The target was a NUDIX hydrolase with this sequence: MKERATVLCQRGDRILLVARPRARWVLPGGKPRRGETLRDAARRELTEETGIVCRAVRPLFQFAGGNKQHHVFVADIEASAIARPAQEIARCAWFDRQAIASIDCSRPTPFIVRRALKVLDDERYVMAYMEAMLLQAAA

The starting minibinder had this sequence: MDEERDEFFKELKPFFKELKELEKQIPGFSSHLSPFKEQLKDFVKEYKEFLASDDEDDDEEELLRMFAKLAKLMDRIKAKIKEIKEENQ

Here is the predicted structure of the unmutated complex.
Amino acid sequence: MKERATVLCQRGDRILLVARPRARWVLPGGKPRRGETLRDAARRELTEETGIVCRAVRPLFQFAGGNKQHHVFVADIEASAIARPAQEIARCAWFDRQAIASIDCSRPTPFIVRRALKVLDDERYVMAYMEAMLLQAAA
Amino acid sequence: MDEERDEFFKELKPFFKELKELEKQIPGFSSHLSPFKEQLKDFVKEYKEFLASDDEDDDEEELLRMFAKLAKLMDRIKAKIKEIKEENQ
Repeated sequence: MKERATVLCQRGDRILLVARPRARWVLPGGKPRRGETLRDAARRELTEETGIVCRAVRPLFQFAGGNKQHHVFVADIEASAIARPAQEIARCAWFDRQAIASIDCSRPTPFIVRRALKVLDDERYVMAYMEAMLLQAAA
Repeated sequence: MDEERDEFFKELKPFFKELKELEKQIPGFSSHLSPFKEQLKDFVKEYKEFLASDDEDDDEEELLRMFAKLAKLMDRIKAKIKEIKEENQ
């Protein structure tokens, strides 16, 4: 099974997808080069395909689909980040998370996005509550 | 590894939803959590630093240690909640 670094980028409630000419939408990503870690491949592919230079990437999970083992990362990007198609990518667009089910995506893409957002939503909920508790400490 | 990360916050979410509800139901509830706030602060700081790191060293052991610390803290908070519920009738 081929290894693929697959990158989730969020800007607000929107998710970045890319597409090759006349191809279905997928998450940014690609195969690691010889000697390259999957984290480095995630960072490199994001920049090569979209021009975005993220502050960091971190792993979320692995997902088997479409004869690939997807190593899914979330990228920490600036709110002002602009995606521009580059290399073999013809299109980049930001899609509302609710619209993903209606977008002509590769088969694994909607499942990867749904799981990634669930994982991130759970984490954010817990962290936000703890942070809110800490702000109340001085009262 | 990755599955443990996914499950950790998923399992904690219901607990934190319960804490939020108890704040509404029990006067002064949040003051009972004061003894735990420094440890919560330490976890939040450590975890944020972990997430911001680009270090590709083996992070899994450190991550599991952080999660184990939080899990132990949650057990202590659960015990405190039990005491509060018994007093509150």

All structures here are computed models of target and binder, and all binding outcomes are predictions drawn from them, not measurements.

## Variant 1: F16Y and D55P

Binder Phe16, on helix 1, rested against target Val126, Tyr129 and Met130, while the binder's loop residue Asp55 grazed target Arg39. The F16Y/D55P variant was predicted to bind far less strongly than the starting design, which remained the baseline. It could not be placed reliably on the target. A tyrosine hydroxyl may be costly to bury among nonpolar groups, but proline could also have distorted the loop.

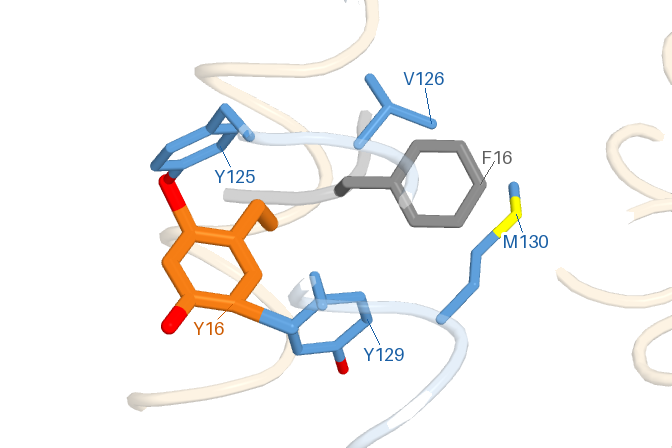
F16Y, with the old side chain in gray, the new one in orange, and target Tyr125, Val126, Tyr129 and Met130 in blue. Each close-up shows one of several predicted models, with close polar atoms joined by dashes; the text counts only contacts that most of the models share.

## Variant 2: L33V and K48F

On binder helix 2, Leu33 touched target Met133, and Lys48 lay against target Met127 while forming a salt bridge with Glu131. After L33V and K48F, the binder showed a large loss in predicted affinity. No dependable complex emerged. Phenylalanine cannot supply the charge pairing, and valine has less reach than leucine, so either could have contributed.

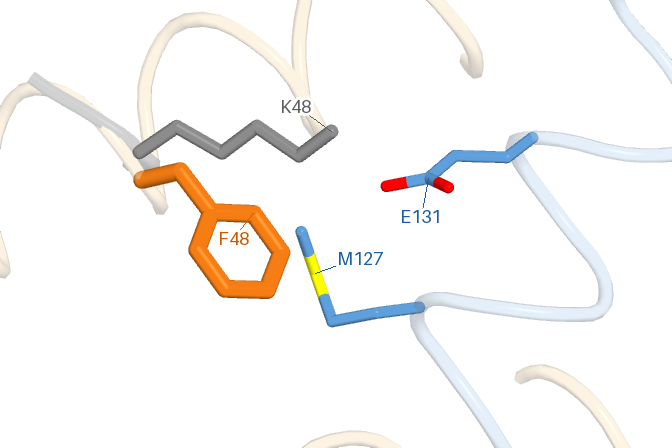
K48F beside target Met127 and Glu131, with the variant laid onto the earlier design's pose.

## Variant 3: V44E and Y47F

Binder Val44 sat among target Met127, Met130 and Leu134, and binder Tyr47 touched target Met127 and hydrogen-bonded to Glu123. With V44E and Y47F, computed binding went down sharply, and the binder's position became uncertain. Putting a carboxylate in a greasy patch and deleting a hydrogen-bonding hydroxyl were both plausible causes.

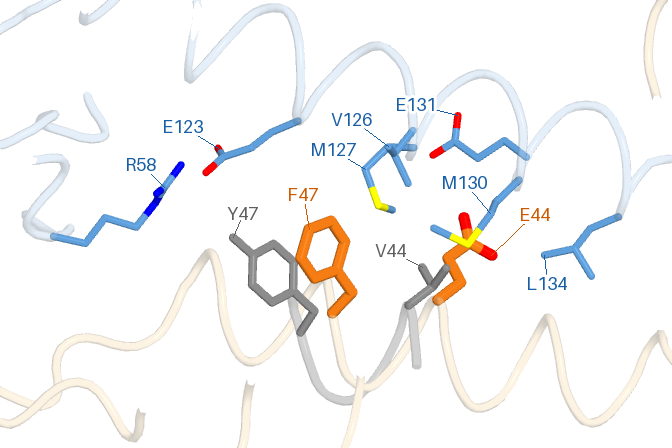
V44E and Y47F with nearby target residues, including Glu123, Met127, Met130 and Leu134.

## Variant 4: K41D and Y47W

Binder Lys41 leaned on target Leu134, and binder Tyr47 engaged target Glu123 and Met127. For K41D with Y47W, the predicted direction of binding was steeply downward. The model gave no trustworthy contacts. Tryptophan probably could not reproduce tyrosine's hydrogen-bond geometry, and aspartate lacks the long hydrocarbon stem that lets lysine cover a leucine.

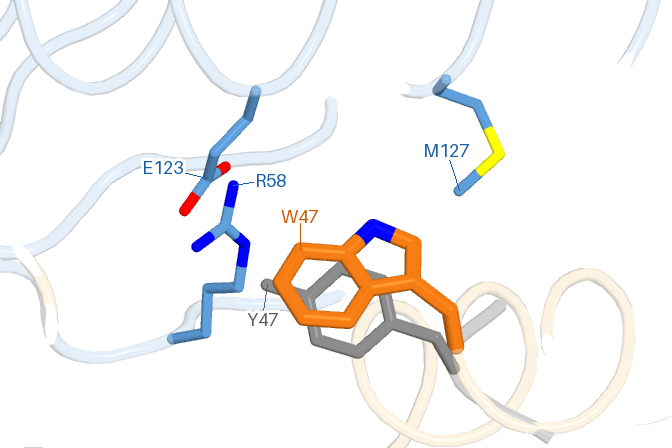
Y47W beside target Arg58, Glu123 and Met127.

## Variant 5: D2L and K20D

Near the binder's amino terminus, Asp2 touched target Leu60 and Phe61, while Lys20 on binder helix 1 lay against target Tyr129. In the modeled complex, the D2L/K20D variant bound more favorably, and it became the baseline.

Binder Leu2 had no lasting contact, and Asp20 still met target Tyr129. Binder Arg5 and Asp58 gained packing with target Pro59 and Arg39, respectively, while binder Glu23 lost its hold on Tyr129. These shifts did not clearly explain the gain.

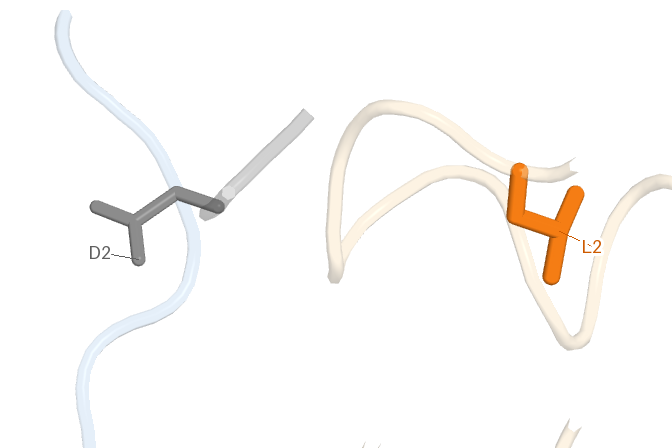
D2L, with the old binder laid onto the new pose and no target residue close enough to draw.

## Variant 6: D20A and F43R

Binder Asp20 touched target Tyr129, and Phe43 on binder helix 2 touched target Met130. Against the target, the D20A/F43R form was predicted to perform far worse than the baseline. It found no convincing binding position. Arginine's charge probably suited the methionine surface poorly, though the alanine's effect could not be separated.

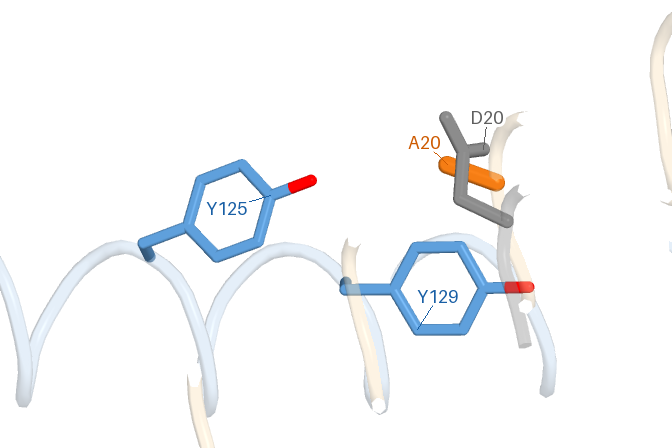
D20A beside target Tyr125 and Tyr129.

## Variant 7: K13R and K17E

Binder Lys13 formed a salt bridge with target Asp122, and both it and binder Lys17 lay against target Tyr125. By prediction, the K13R/K17E variant bound more strongly, so both replacements were carried forward.

The new residues kept the same contacts, while binder Asp58 lost its pairing with target Arg39. The contacts alone offered no explanation. Arginine's broad, flat guanidinium group may fit better between an aspartate and an aromatic ring, or Glu17 may steady Arg13 one turn away on the binder's helix.

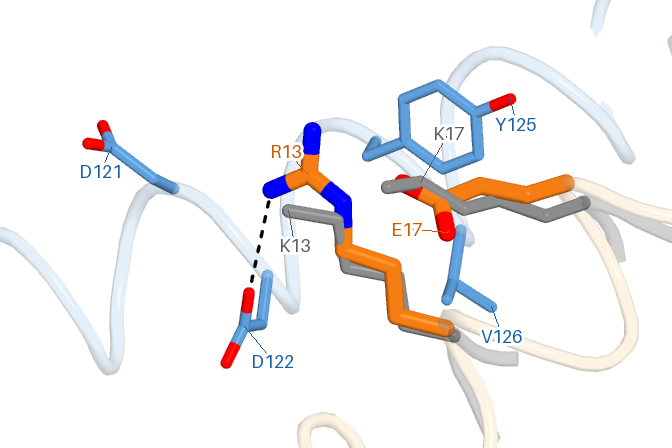
K13R and K17E beside target Asp121, Asp122, Tyr125 and Val126.

## Variant 8: L33K and F43Y

Binder Leu33 and Phe43 contacted target Met133 and Met130, respectively. After L33K and F43Y, computed affinity fell far below the baseline's. Both contacts survived, and binder Arg13 came near the similarly charged target Lys118. Each replacement brought a polar group to a methionine surface, which probably carried a cost in shedding water.

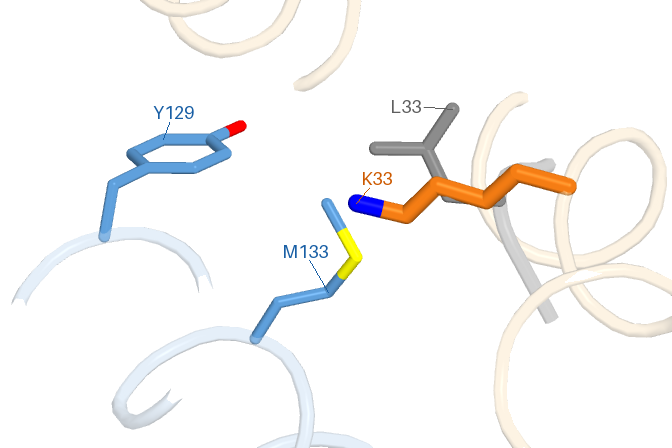
L33K beside target Tyr129 and Met133.

## Variant 9: E23L and E56D

In this baseline, binder Glu23 again hydrogen-bonded to target Tyr129, and the binder's loop residue Glu56 touched target Arg39. Making E23L and E56D lowered predicted binding. Leu23 met Tyr129 without that hydrogen bond, and the shorter Asp56 scarcely reached Arg39. Either loss may have outweighed the additions, which included a backbone hydrogen bond between binder Asp20 and Tyr129.

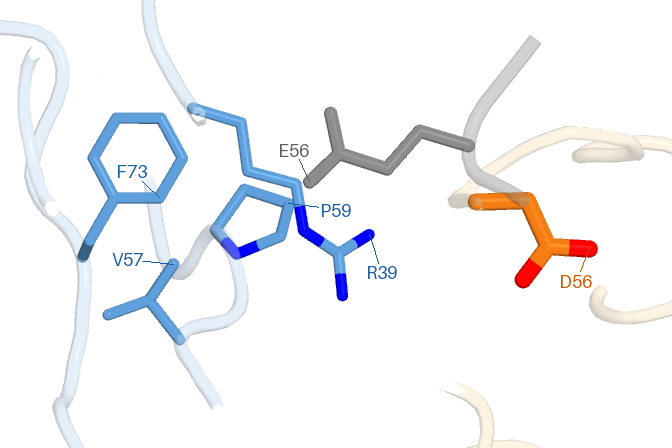
E56D with target Arg39, Val57, Pro59 and Phe73.

## Variant 10: F9W and L70H

Phe9 on binder helix 1 nestled among target Asp122, Glu123, Val126 and Met127, whereas Leu70 on binder helix 3 had no consistent target contact. For F9W with L70H, the binding prediction pointed downward. Trp9 kept the same neighbors and His70 stayed clear of the target, leaving the cause unclear. The larger ring may have fitted poorly, or histidine may have unsettled the binder's fold.

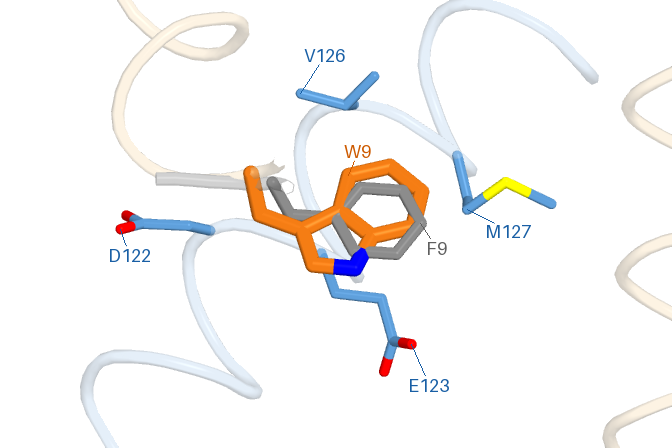
F9W among target Asp122, Glu123, Val126 and Met127.

## Variant 11: D6E and F43I

Binder Asp6 paired with target Arg115 and touched Phe61 and Val119, while binder Phe43 met target Met130. In the modeled complex, the D6E/F43I variant bound less favorably than the baseline. Glu6 kept only the salt bridge, Ile43 lost touch with the target, and binder Val44 left target Met127. Binder Leu70 reached Met130, but perhaps could not make up for the missing ring.

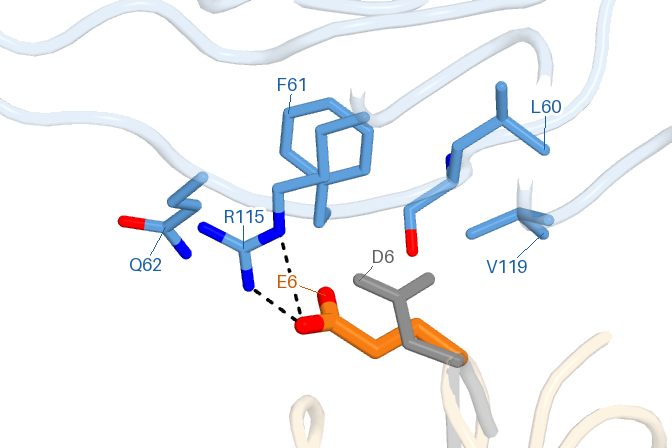
D6E with target Leu60, Phe61, Gln62, Arg115 and Val119.

## Variant 12: D20V and S30A

Binder Asp20 rested on target Tyr129, and binder Ser30 brushed target Gln136. The D20V/S30A form was predicted to perform about on a par with the baseline and was not kept. Val20 and Ala30 made the same contacts as their predecessors, suggesting that position 20 did not require a negative charge.

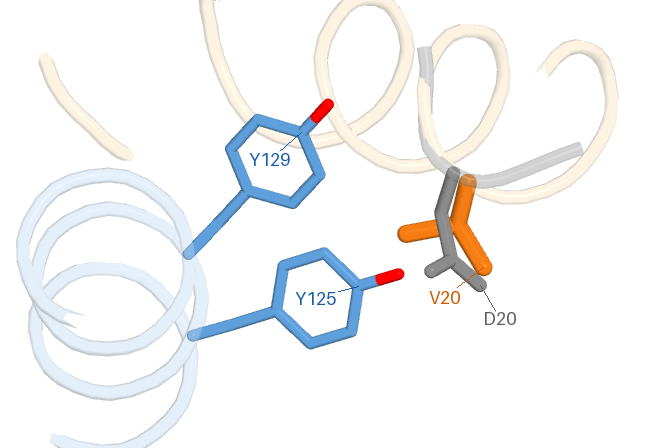
D20V beside target Tyr125 and Tyr129.

## Variant 13: F9L and K37R

Binder Phe9 spanned target Asp122, Glu123, Val126 and Met127, and Lys37 on binder helix 2 touched target Met133. The F9L/K37R variant was expected to bind far less strongly. Leu9 retained only Glu123, and Arg37 shifted to target Ala137. Losing the ring's broad coverage was the likelier cause, although arginine may have contributed.

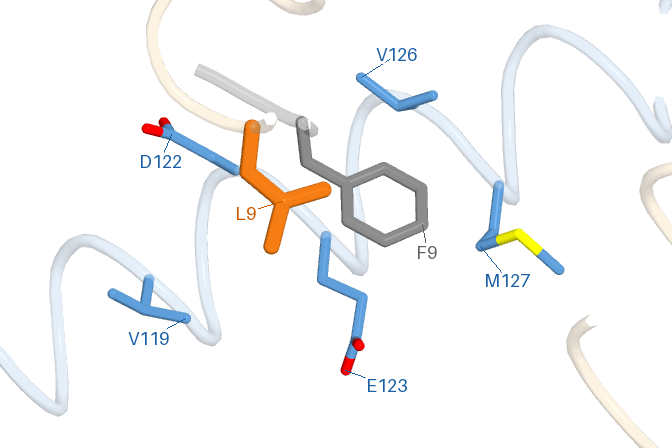
F9L with target Val119, Asp122, Glu123, Val126 and Met127.

## Variant 14: L2D and D59E

Neither binder Leu2 nor Asp59, on binder helix 3, held a steady contact with the target. After L2D and D59E, predicted affinity was about level with the baseline, which was retained. Asp2 stayed free, and Glu59 formed a salt bridge with target Arg39. Restoring Asp2 without evident cost hinted that K20D mattered more in variant 5, unless the new bridge masked a loss.

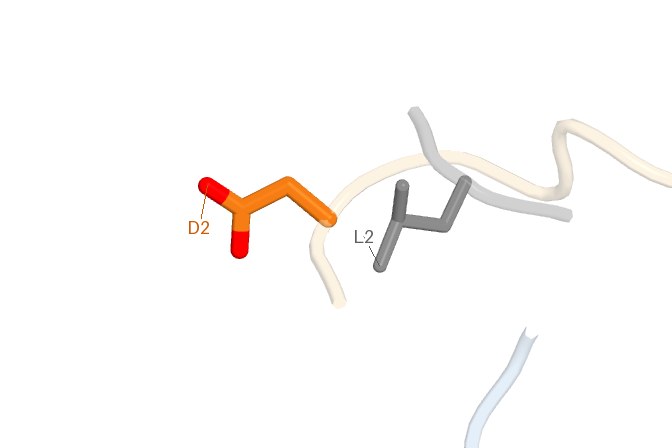
L2D, with the old binder laid onto the new pose and no target residue near enough to show.

## Variant 15: D6E and L40I

Binder Asp6 engaged target Arg115, Phe61 and Val119, and Leu40 on binder helix 2 lay against target Met130 and Met133. With D6E and L40I, computed binding went up, and this variant became the baseline.

Glu6 kept the Arg115 bridge and the Val119 contact, while Ile40 added target Leu134. Binder Arg5 gained a salt bridge with target Glu123 and contact with Leu60. Target Arg58 traded packing with binder Leu51 for a backbone hydrogen bond with binder Phe50. Because D6E also appeared in variant 11, isoleucine's fit at position 40 was a tempting explanation, but neither replacement was tested alone.

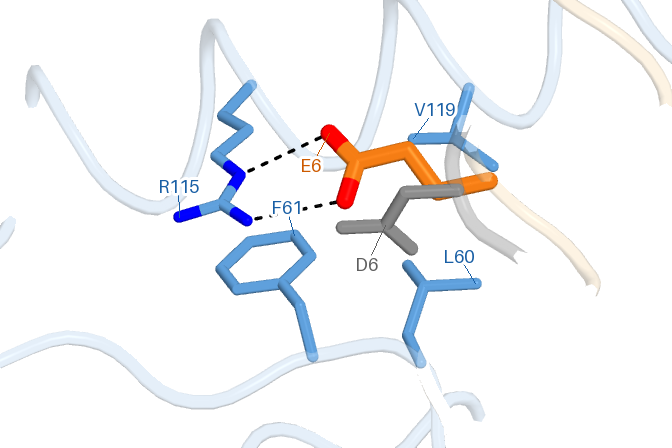
D6E beside target Leu60, Phe61, Arg115 and Val119.

## Variant 16: L33V and L51D

Binder Leu33 touched target Met133, while binder Leu51 only skimmed target Ala56, Arg58 and Glu123. For L33V with L51D, predicted binding moved downward. Val33 still reached Met133, and Asp51 formed a salt bridge with Arg58 but sat near the negative Glu123. Binder Arg5 lost its Glu123 and Leu60 contacts, and binder Lys37 left Met133. Repulsion and thinner packing may have outweighed the new bridge.

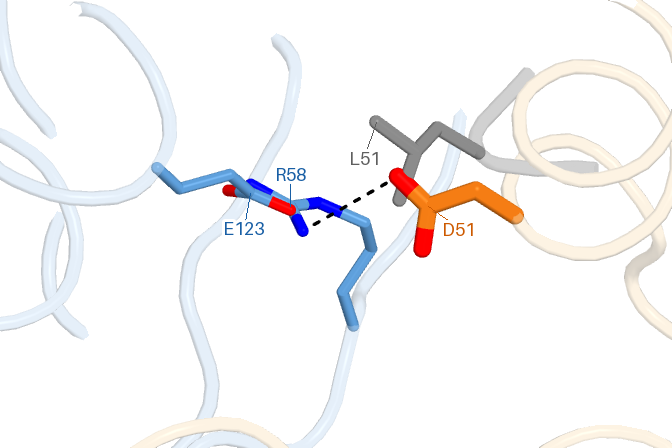
L51D beside target Arg58 and Glu123.

## What the predictions favor

The best design was variant 15, predicted to bind far better than the start. It carried D2L, D6E, K13R, K17E, K20D and L40I: MLEEREEFFKELRPFFEELDELEKQIPGFSSHLSPFKEQIKDFVKEYKEFLASDDEDDDEEELLRMFAKLAKLMDRIKAKIKEIKEENQ

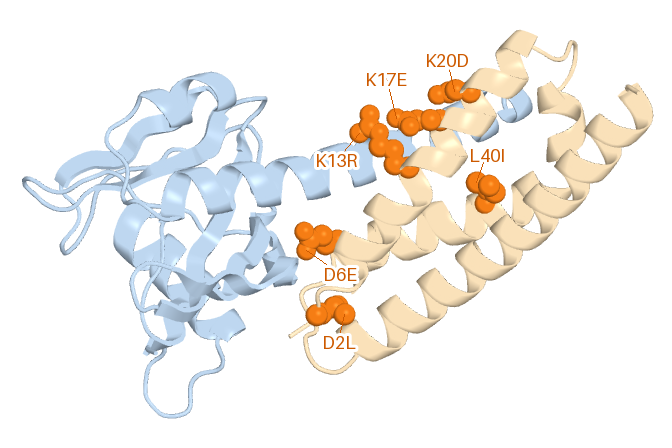
The final complex, with the target in pale blue, the binder in pale orange and the side chains that differ from the start as orange spheres.

The predictions favored two binder helices covering the target's helical surface from Asp122 to Ala137. The center called for nonpolar binder side chains: phenylalanine at 9, 16 and 43, leucine at 33, isoleucine at 40 and valine at 44. Around it, binder Glu6, Arg13 and Lys48 paired with target Arg115, Asp122 and Glu131, respectively. Binder Arg5 and Tyr47 engaged target Glu123, and binder Glu23 hydrogen-bonded to target Tyr129. Binder positions 2, 20, 30 and 59 appeared more tolerant.

Since replacements came in pairs, these preferences remain inferences. The models argued against resizing the central rings, adding polar groups against the target's methionines, removing hydrogen-bonding groups at the rim, and gaining a salt bridge by placing an acid near target Glu123.